Substitutions in a nanobody against TusB

The target is the sulfurtransferase complex subunit TusB from Denitrificimonas caeni.

Target sequence: MTTLHILNAAAAQSTQLQSCLRFLSAEDAILLCGEAVQALRAQSLAAQQLLACEQTYALYALEEDVLARGIDATAMPVTLVDYPAFVALTLTYTRVNSWT

Starting nanobody, numbered sequentially along the chain: DVQLQASGGGSVQAGGSLRLSCVASQNISNLIEMGWYRQVPGSQRERVALIDSRNSHYAGSVEGRFTISRDNAKNSIYLQMNNLKPEDSAVYYCRAVGGGIYWGQGTQVTVSS

A model of the two together, with the target as the first chain:
């Protein structure tokens, strides 16, 4: 049983990232979109939290949102996805949980 | 469904090298990502390396020693493991994501001190 966790708000304005990380199960995924992609900025507190998590999870981000904000995500273990791949991810995982 | 066949495991002395291969039954250019994971009995699988069409990423414990690569023409990914340490001993699994989550059968890596 695998869950795709979708985050769309900046970590500084929300406890959602911390809550999501606490609820992760092994082989879950996190997808960042909207302002949540700011968590991919190297040296940010949010990036450190994503890297420090003990649970094994897959990390995705909507490419359009990353590019629009000029974020260099090459240091992060993130796979950038376009909208068709995003839709495929929502069908790949058995549950989808949106953290709005 | 994507079938994944992993190979290349074996026994080696510390400081040695091994190269793992994973062949997919379908065109890997359509997959969202692939990667290598490893598991020691009694622990959960841990991520070792990831690769997609643009980037690769590594666990901190293997960075600088392991290299993941992809050959779309052969529908394969590889893991070149150099300067192996006893703590690298595990069953290594290939994983793919795209239309589903697919795991290969494991290949055992054993590093003797």
């Amino acid at each position: 049983m695998t869950t795709l966790h979708i985050l769309n708000a900046a970590a500084a304005q929300s406890t959602q990232l911390q809550s999501c990380l606490r609820f992760l199960s092994a082989e879950d995924a996190i997808l960042l979109c909207g302002e949540a992609v700011q968590a991919l900025r190297a040296q940010s507190l949010a990036a450190q939290q994503l890297l420090a998590c003990e649970q094994t999870y897959a990390l995705y981000a909507l490419e359009e949102d990353v590019l629009a904000r000029g974020i260099d995500a090459t240091a992060m273990p993130v796979t950038l996805v376009d909208y068709p791949a995003f839709v495929a991810l929502t069908l790949t995982y058995t549950r989808v949980n949106s953290w709005t | 469904d994507v079938q994944l066949q992993a190979s290349g495991g074996g026994s080696v002395q510390a400081g040695g090298s091994l190269r793992l291969s994973c062949v997919a039954s379908q065109n890997i250019s359509n997959l969202i990502e692939m990667g290598w994971y490893r598991q020691v009995p009694g622990s959960q699988r841990e991520r070792v390396a990831l690769i997609d069409s643009r980037n690769s990423h590594y666990a901190g414990s293997v960075e600088g020693r392991f290299t993941i690569s992809r050959d779309n023409a052969k529908n394969s990914i590889y893991l070149q493991m150099n300067n192996l340490k006893p703590e690298d001993s595990a069953v290594y699994y290939c994983r793919a994501v795209g239309g589903g989550i697919y795991w290969g059968q494991g290949t055992q890596v054993t590093v003797s001190s």

All structures here are modelled, and every statement about binding is a prediction drawn from them, not a measurement.

We begin with I32T in the binder's CDR1, where Ile32 rests against the target's Tyr60, Ala85 and Leu89. This mutant is predicted to lose affinity relative to its parent, the starting design. It yields no reliable pose, but a smaller, polar threonine probably suits that hydrophobic patch poorly.

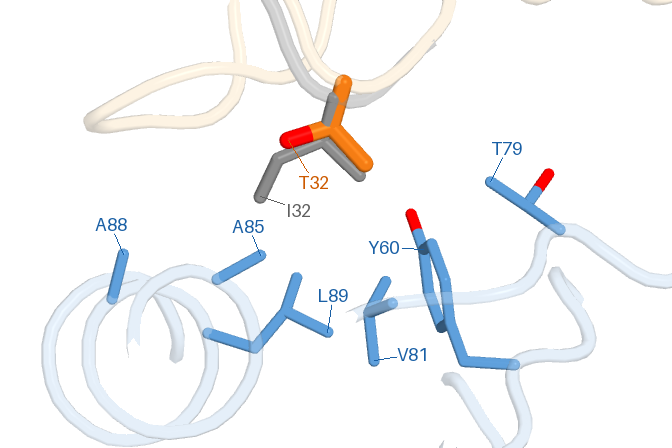
I32T beside target Tyr60, Ala85 and Leu89, with the old side chain gray, the new one orange and target residues blue. The close-ups each come from a single predicted structure, whose polar contacts are dashed; the description keeps to bonds found in a majority of the models.

Next come R95P and G99Q in CDR3, where Arg95 grazes target Tyr93 and Gly99 grazes target Thr92. The binder's predicted hold is much weaker, and its placement is uncertain. Proline may distort the base of the loop, though we cannot separate the two substitutions.

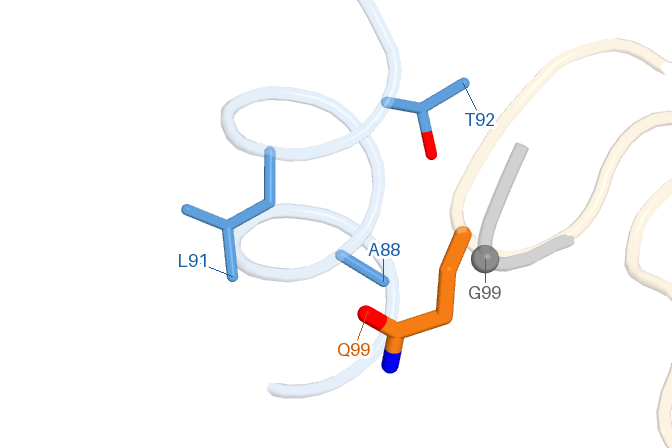
G99Q, laid onto the parent's pose, near target Ala88, Leu91 and Thr92.

Now we pair H57F with G99L. In CDR2, His57 lies against target Met76 and Pro77 and hydrogen-bonds to the Met76 backbone, while Gly99 only brushes target Thr92. With these substitutions, predicted binding weakens. Phe57 keeps the packing but cannot hydrogen-bond, and binder Asp52 loses its bond to target Thr79. Those losses may outweigh the new contacts of Leu99 with target Ala88 and of the Gly98 backbone with target Thr92.

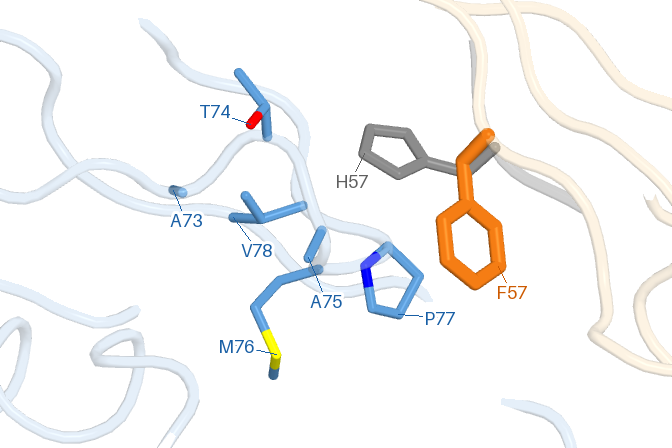
H57F beside target Ala75, Met76 and Pro77.

Consider E33D with D52T. Both original binder residues hydrogen-bond to target Thr79, and Glu33 also leans on target Tyr60. When we examine binding, the predicted result is a large gain, so this mutant becomes the parent. Asp33 bonds to both Tyr60 and Thr79, and Thr52 packs against Thr79. In the framework, contacts with target Thr56 give way to ones with target Glu54 and Gln55, including a salt bridge from binder Arg47. One short carboxylate may fit around Thr79 better than two acids that repel each other.

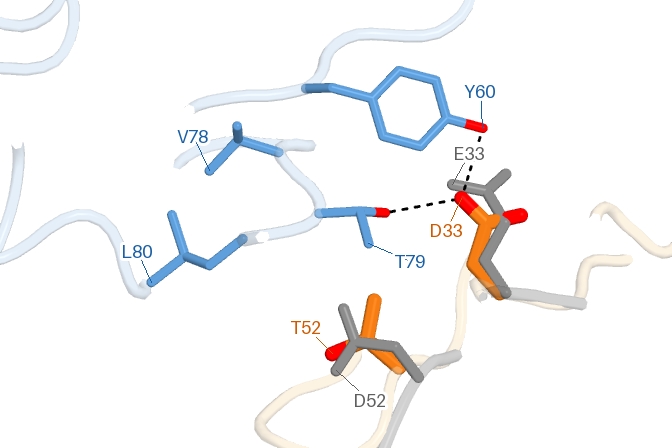
E33D and D52T around target Tyr60 and Thr79.

D33N and A59I alter that aspartate, with its two hydrogen bonds, and binder Ala59, which touches target Gln55. The modelled interface is plausibly far less stable, and no dependable pose emerges. Either the lost charge or the added bulk could be responsible.

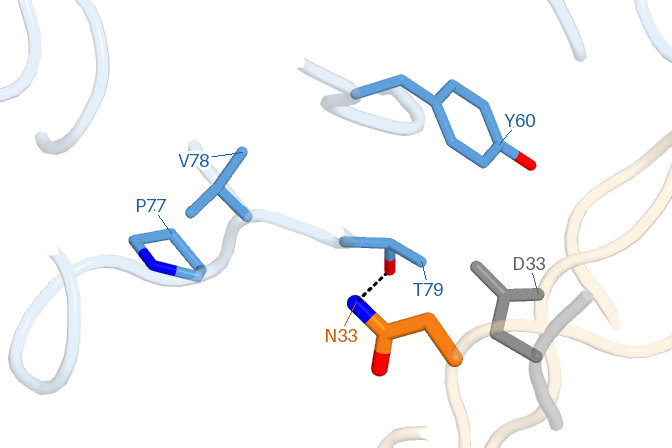
D33N near target Tyr60 and Thr79.

D33S changes the same aspartate, this time with L50M, where binder Leu50 sits against target Pro77. The predicted change in binding is a large decrease. Ser33 reaches target Tyr60 but not Thr79, Met50 leaves Pro77, and binder Ile32 loses target Ala85. Serine seems too short to bridge both hydroxyls, although methionine may share the blame.

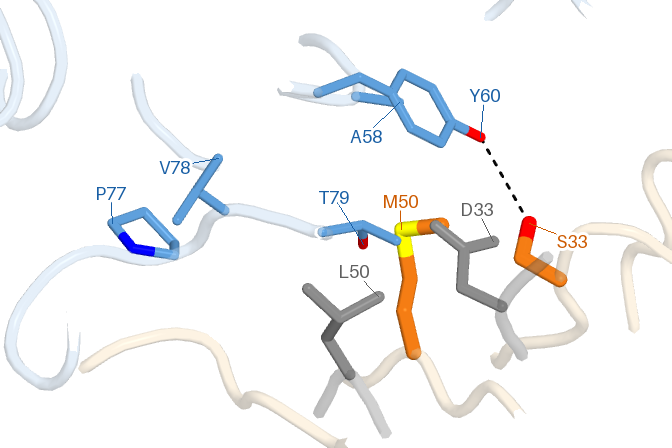
D33S and L50M near target Tyr60, Pro77 and Thr79.

We turn to D33Y with I101L. Asp33 links target Tyr60 and Thr79, and Ile101 in CDR3 lies against target Thr92 and Tyr93. This mutant is expected to lose much of the parent's affinity. With no trustworthy pose, we can only suspect that tyrosine crowds a compact polar site or that leucine's different branching fits poorly.

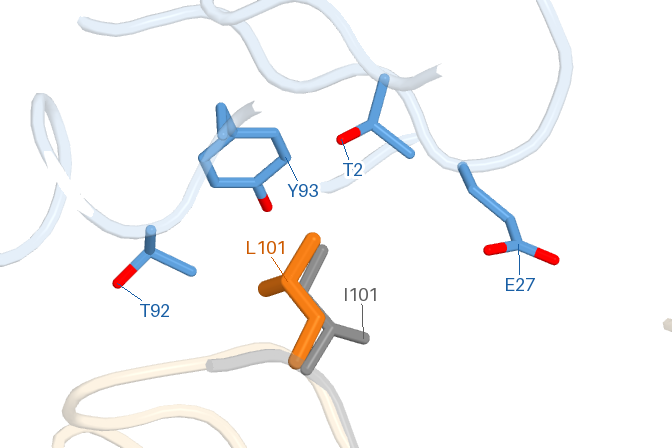
I101L, laid onto the parent's pose, near target Thr92 and Tyr93.

T52L replaces the binder threonine that rests on target Thr79. The predicted hold is essentially unchanged, and we keep the parent. Leu52 only skims target Met76, Val78 and Thr79. Binder Asp33 loses its bond to Thr79 and binder Arg54 its salt bridge to target Glu63, but new hydrogen bonds from binder Asn55 and His57 may compensate.

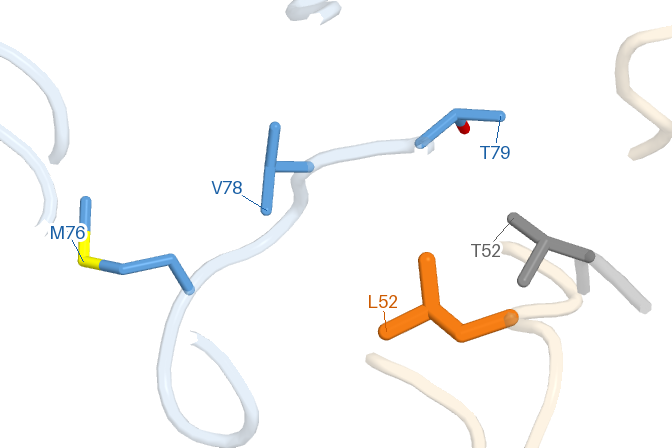
T52L beside target Met76, Val78 and Thr79.

Y58L changes a CDR2 tyrosine that has no consistent contact with the target. With Y58L, predicted binding improves, and we carry it forward. Leu58 makes no steady contact either. Binder Asn55 gains a hydrogen bond to the backbone of target Val78, while Arg47 loses its salt bridge. The contacts do not really explain the gain, which may come indirectly through the loop's shape.

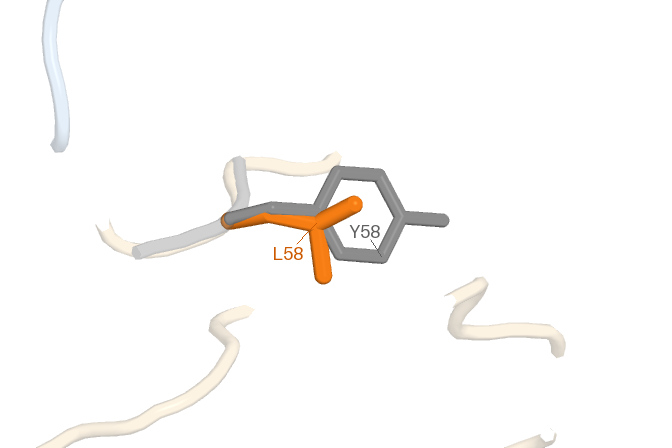
Y58L, with no target residue close enough to be drawn.

R54Q removes the binder arginine that forms a salt bridge with target Glu63. Here the predicted result is parity, so the parent stays. Gln54 just brushes target Glu63 and Leu80, and binder Asn55 loses its bond to target Val78. The salt bridge apparently contributes little.

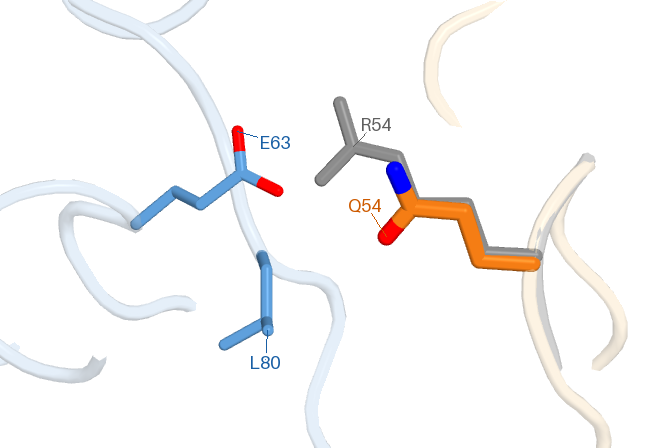
R54Q near target Glu63 and Leu80.

Now take I32V with G100Y. Binder Ile32 covers target Tyr60, Ala85 and Leu89, while Gly100 hardly meets target Thr92. The modelled interface is plausibly much less stable. Val32 retains only Tyr60, Tyr100 adds no real packing, and CDR2 loses contacts with target Met76 and Val78. As with threonine, a shorter residue at 32 probably underfills the patch, though G100Y may also contribute.

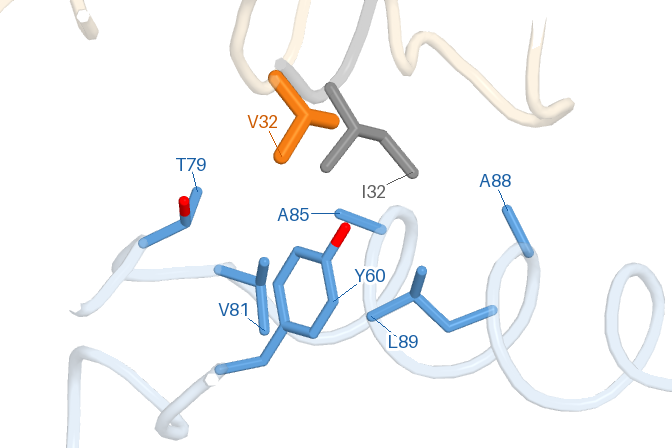
I32V facing target Tyr60, Ala85 and Leu89.

L50V on its own shortens the binder leucine that lies against target Pro77. The predicted change in binding is a decrease. Val50 misses Pro77 and only grazes target Thr79, and the bond from binder Asn55 to target Val78 disappears. Leucine's length and shape seem to be what reach the proline ring.

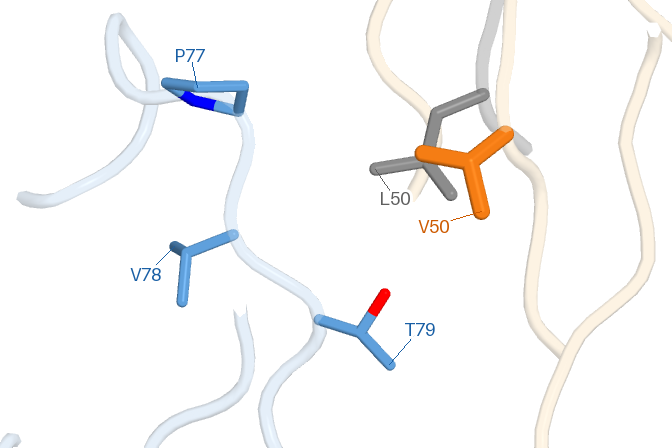
L50V near target Pro77, Val78 and Thr79.

R54Y comes with G99E. Binder Arg54 pairs with target Glu63, and Gly99 lightly touches target Thr92. This mutant is predicted to gain affinity, and it becomes the parent. Tyr54 packs against target Ala73, Thr74 and Leu80 and hydrogen-bonds to the backbone of the first two. Binder Asn55 adds contacts with target Thr74 and Met76, and the Gly98 backbone bonds to Thr92. Since Glu99 remains at the margin, the tyrosine, offering both a ring and a hydroxyl, is the likelier cause, but neither substitution is tested alone.

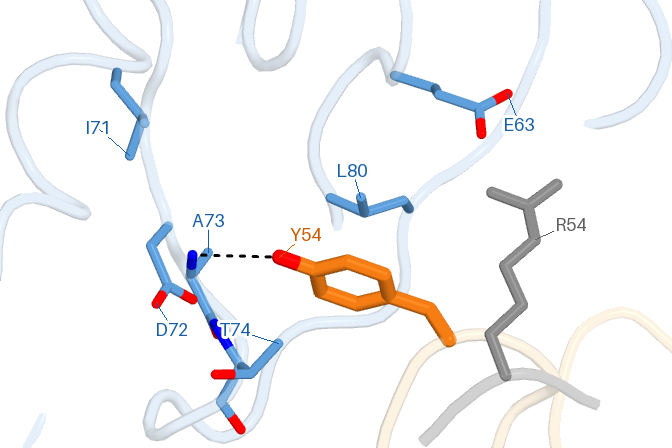
R54Y near target Glu63, Ala73, Thr74 and Leu80.

Y54L and N55L replace that tyrosine and its neighbour Asn55, which touches target Thr74 and bonds to the backbone of target Met76 and Val78. The binder's predicted hold is far weaker. Both leucines make only glancing contact, and framework contacts with target Ala26 and Glu27 vanish. The exposed backbone of this target loop probably needs polar partners, which leucine cannot supply.

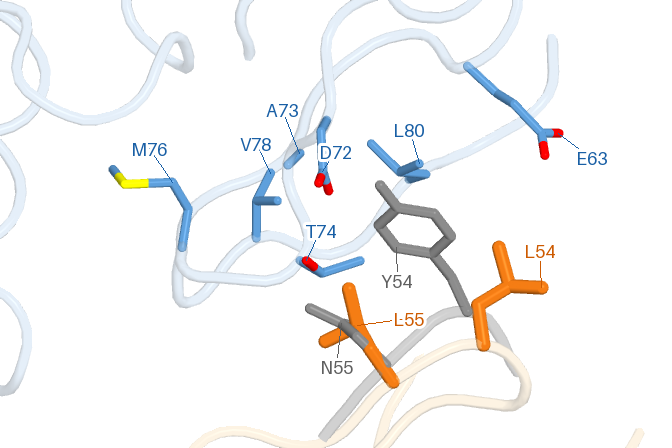
Y54L and N55L along target Ala73, Thr74, Met76 and Val78.

Next we combine L50T and G98F. Binder Leu50 meets target Pro77, and the Gly98 backbone bonds to target Thr92. With this pair, predicted binding weakens sharply. Thr50 has no lasting contact, echoing valine's failure to reach Pro77. Phe98 loses the backbone bond and merely skims target Ala88 and Thr92, so both changes may be costly.

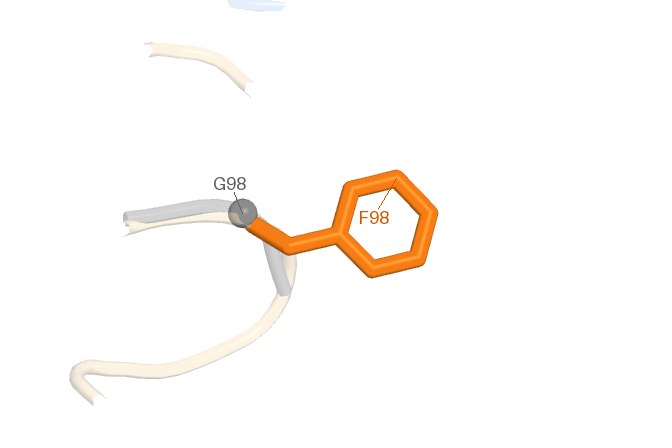
G98F, with no target residue close enough to be drawn.

H57M is paired with I101V. Binder His57 now bonds to target Glu54 and the Ala75 backbone while lying against Met76 and Pro77, and binder Ile101 covers target Thr92 and Tyr93. The predicted result is a large loss relative to the parent. Met57 packs but makes neither hydrogen bond, Val101 keeps only Tyr93, and several framework contacts go. As with phenylalanine, packing alone seems a poor replacement for histidine, though the shorter valine may matter too.

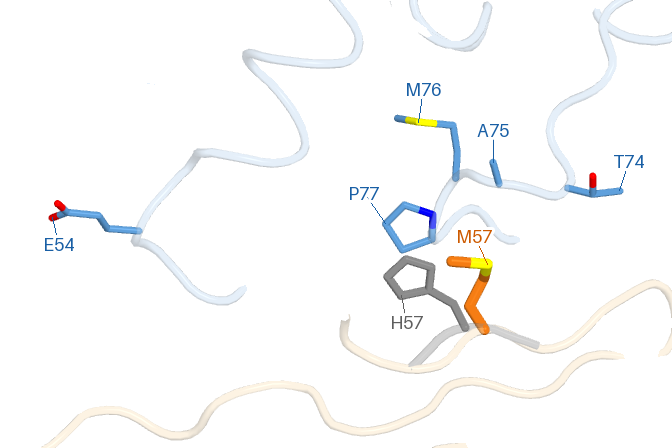
H57M near target Glu54, Ala75, Met76 and Pro77.

The best design overall carries E33D, D52T, R54Y, Y58L and G99E. It is predicted to bind far better than the start, with a confidently modelled interface.

Final sequence: DVQLQASGGGSVQAGGSLRLSCVASQNISNLIDMGWYRQVPGSQRERVALITSYNSHLAGSVEGRFTISRDNAKNSIYLQMNNLKPEDSAVYYCRAVGEGIYWGQGTQVTVSS

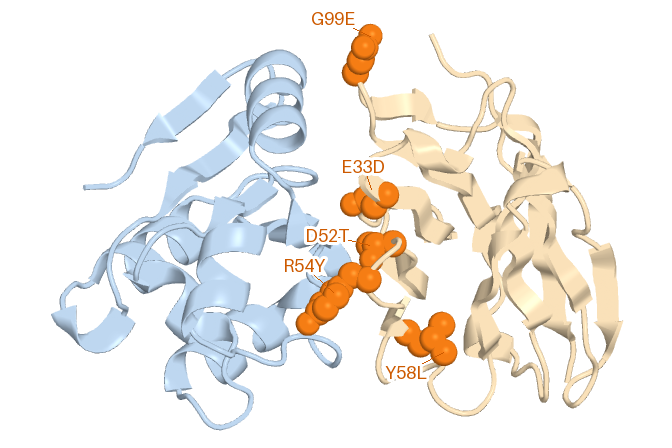
The final complex, with the target pale blue, the binder pale orange and side chains that differ from the start as orange spheres.

So what does this target want? The predictions favor full-sized aliphatic side chains on its hydrophobic spots: binder Ile32 on target Tyr60, Ala85 and Leu89, binder Leu50 on target Pro77, and binder Ile101 on target Thr92 and Tyr93. Around target Tyr60 and Thr79, they favor a short acid at binder position 33, with an uncharged threonine or leucine at 52. Along the target loop from Ala73 to Val78, they favor residues that both pack and hydrogen-bond, namely binder Tyr54, Asn55 and His57. Leucine is preferred over tyrosine at binder position 58 for unclear reasons, and the salt bridge to target Glu63 looks dispensable.

The predictions argue against shortening the aliphatic residues, replacing Asp33, or making the polar CDR2 contacts purely hydrophobic. They also discourage proline at binder position 95 and aromatic rings at 98 or 100. Many of these warnings come from paired substitutions, so the clearest evidence is for keeping Ile32 and Leu50.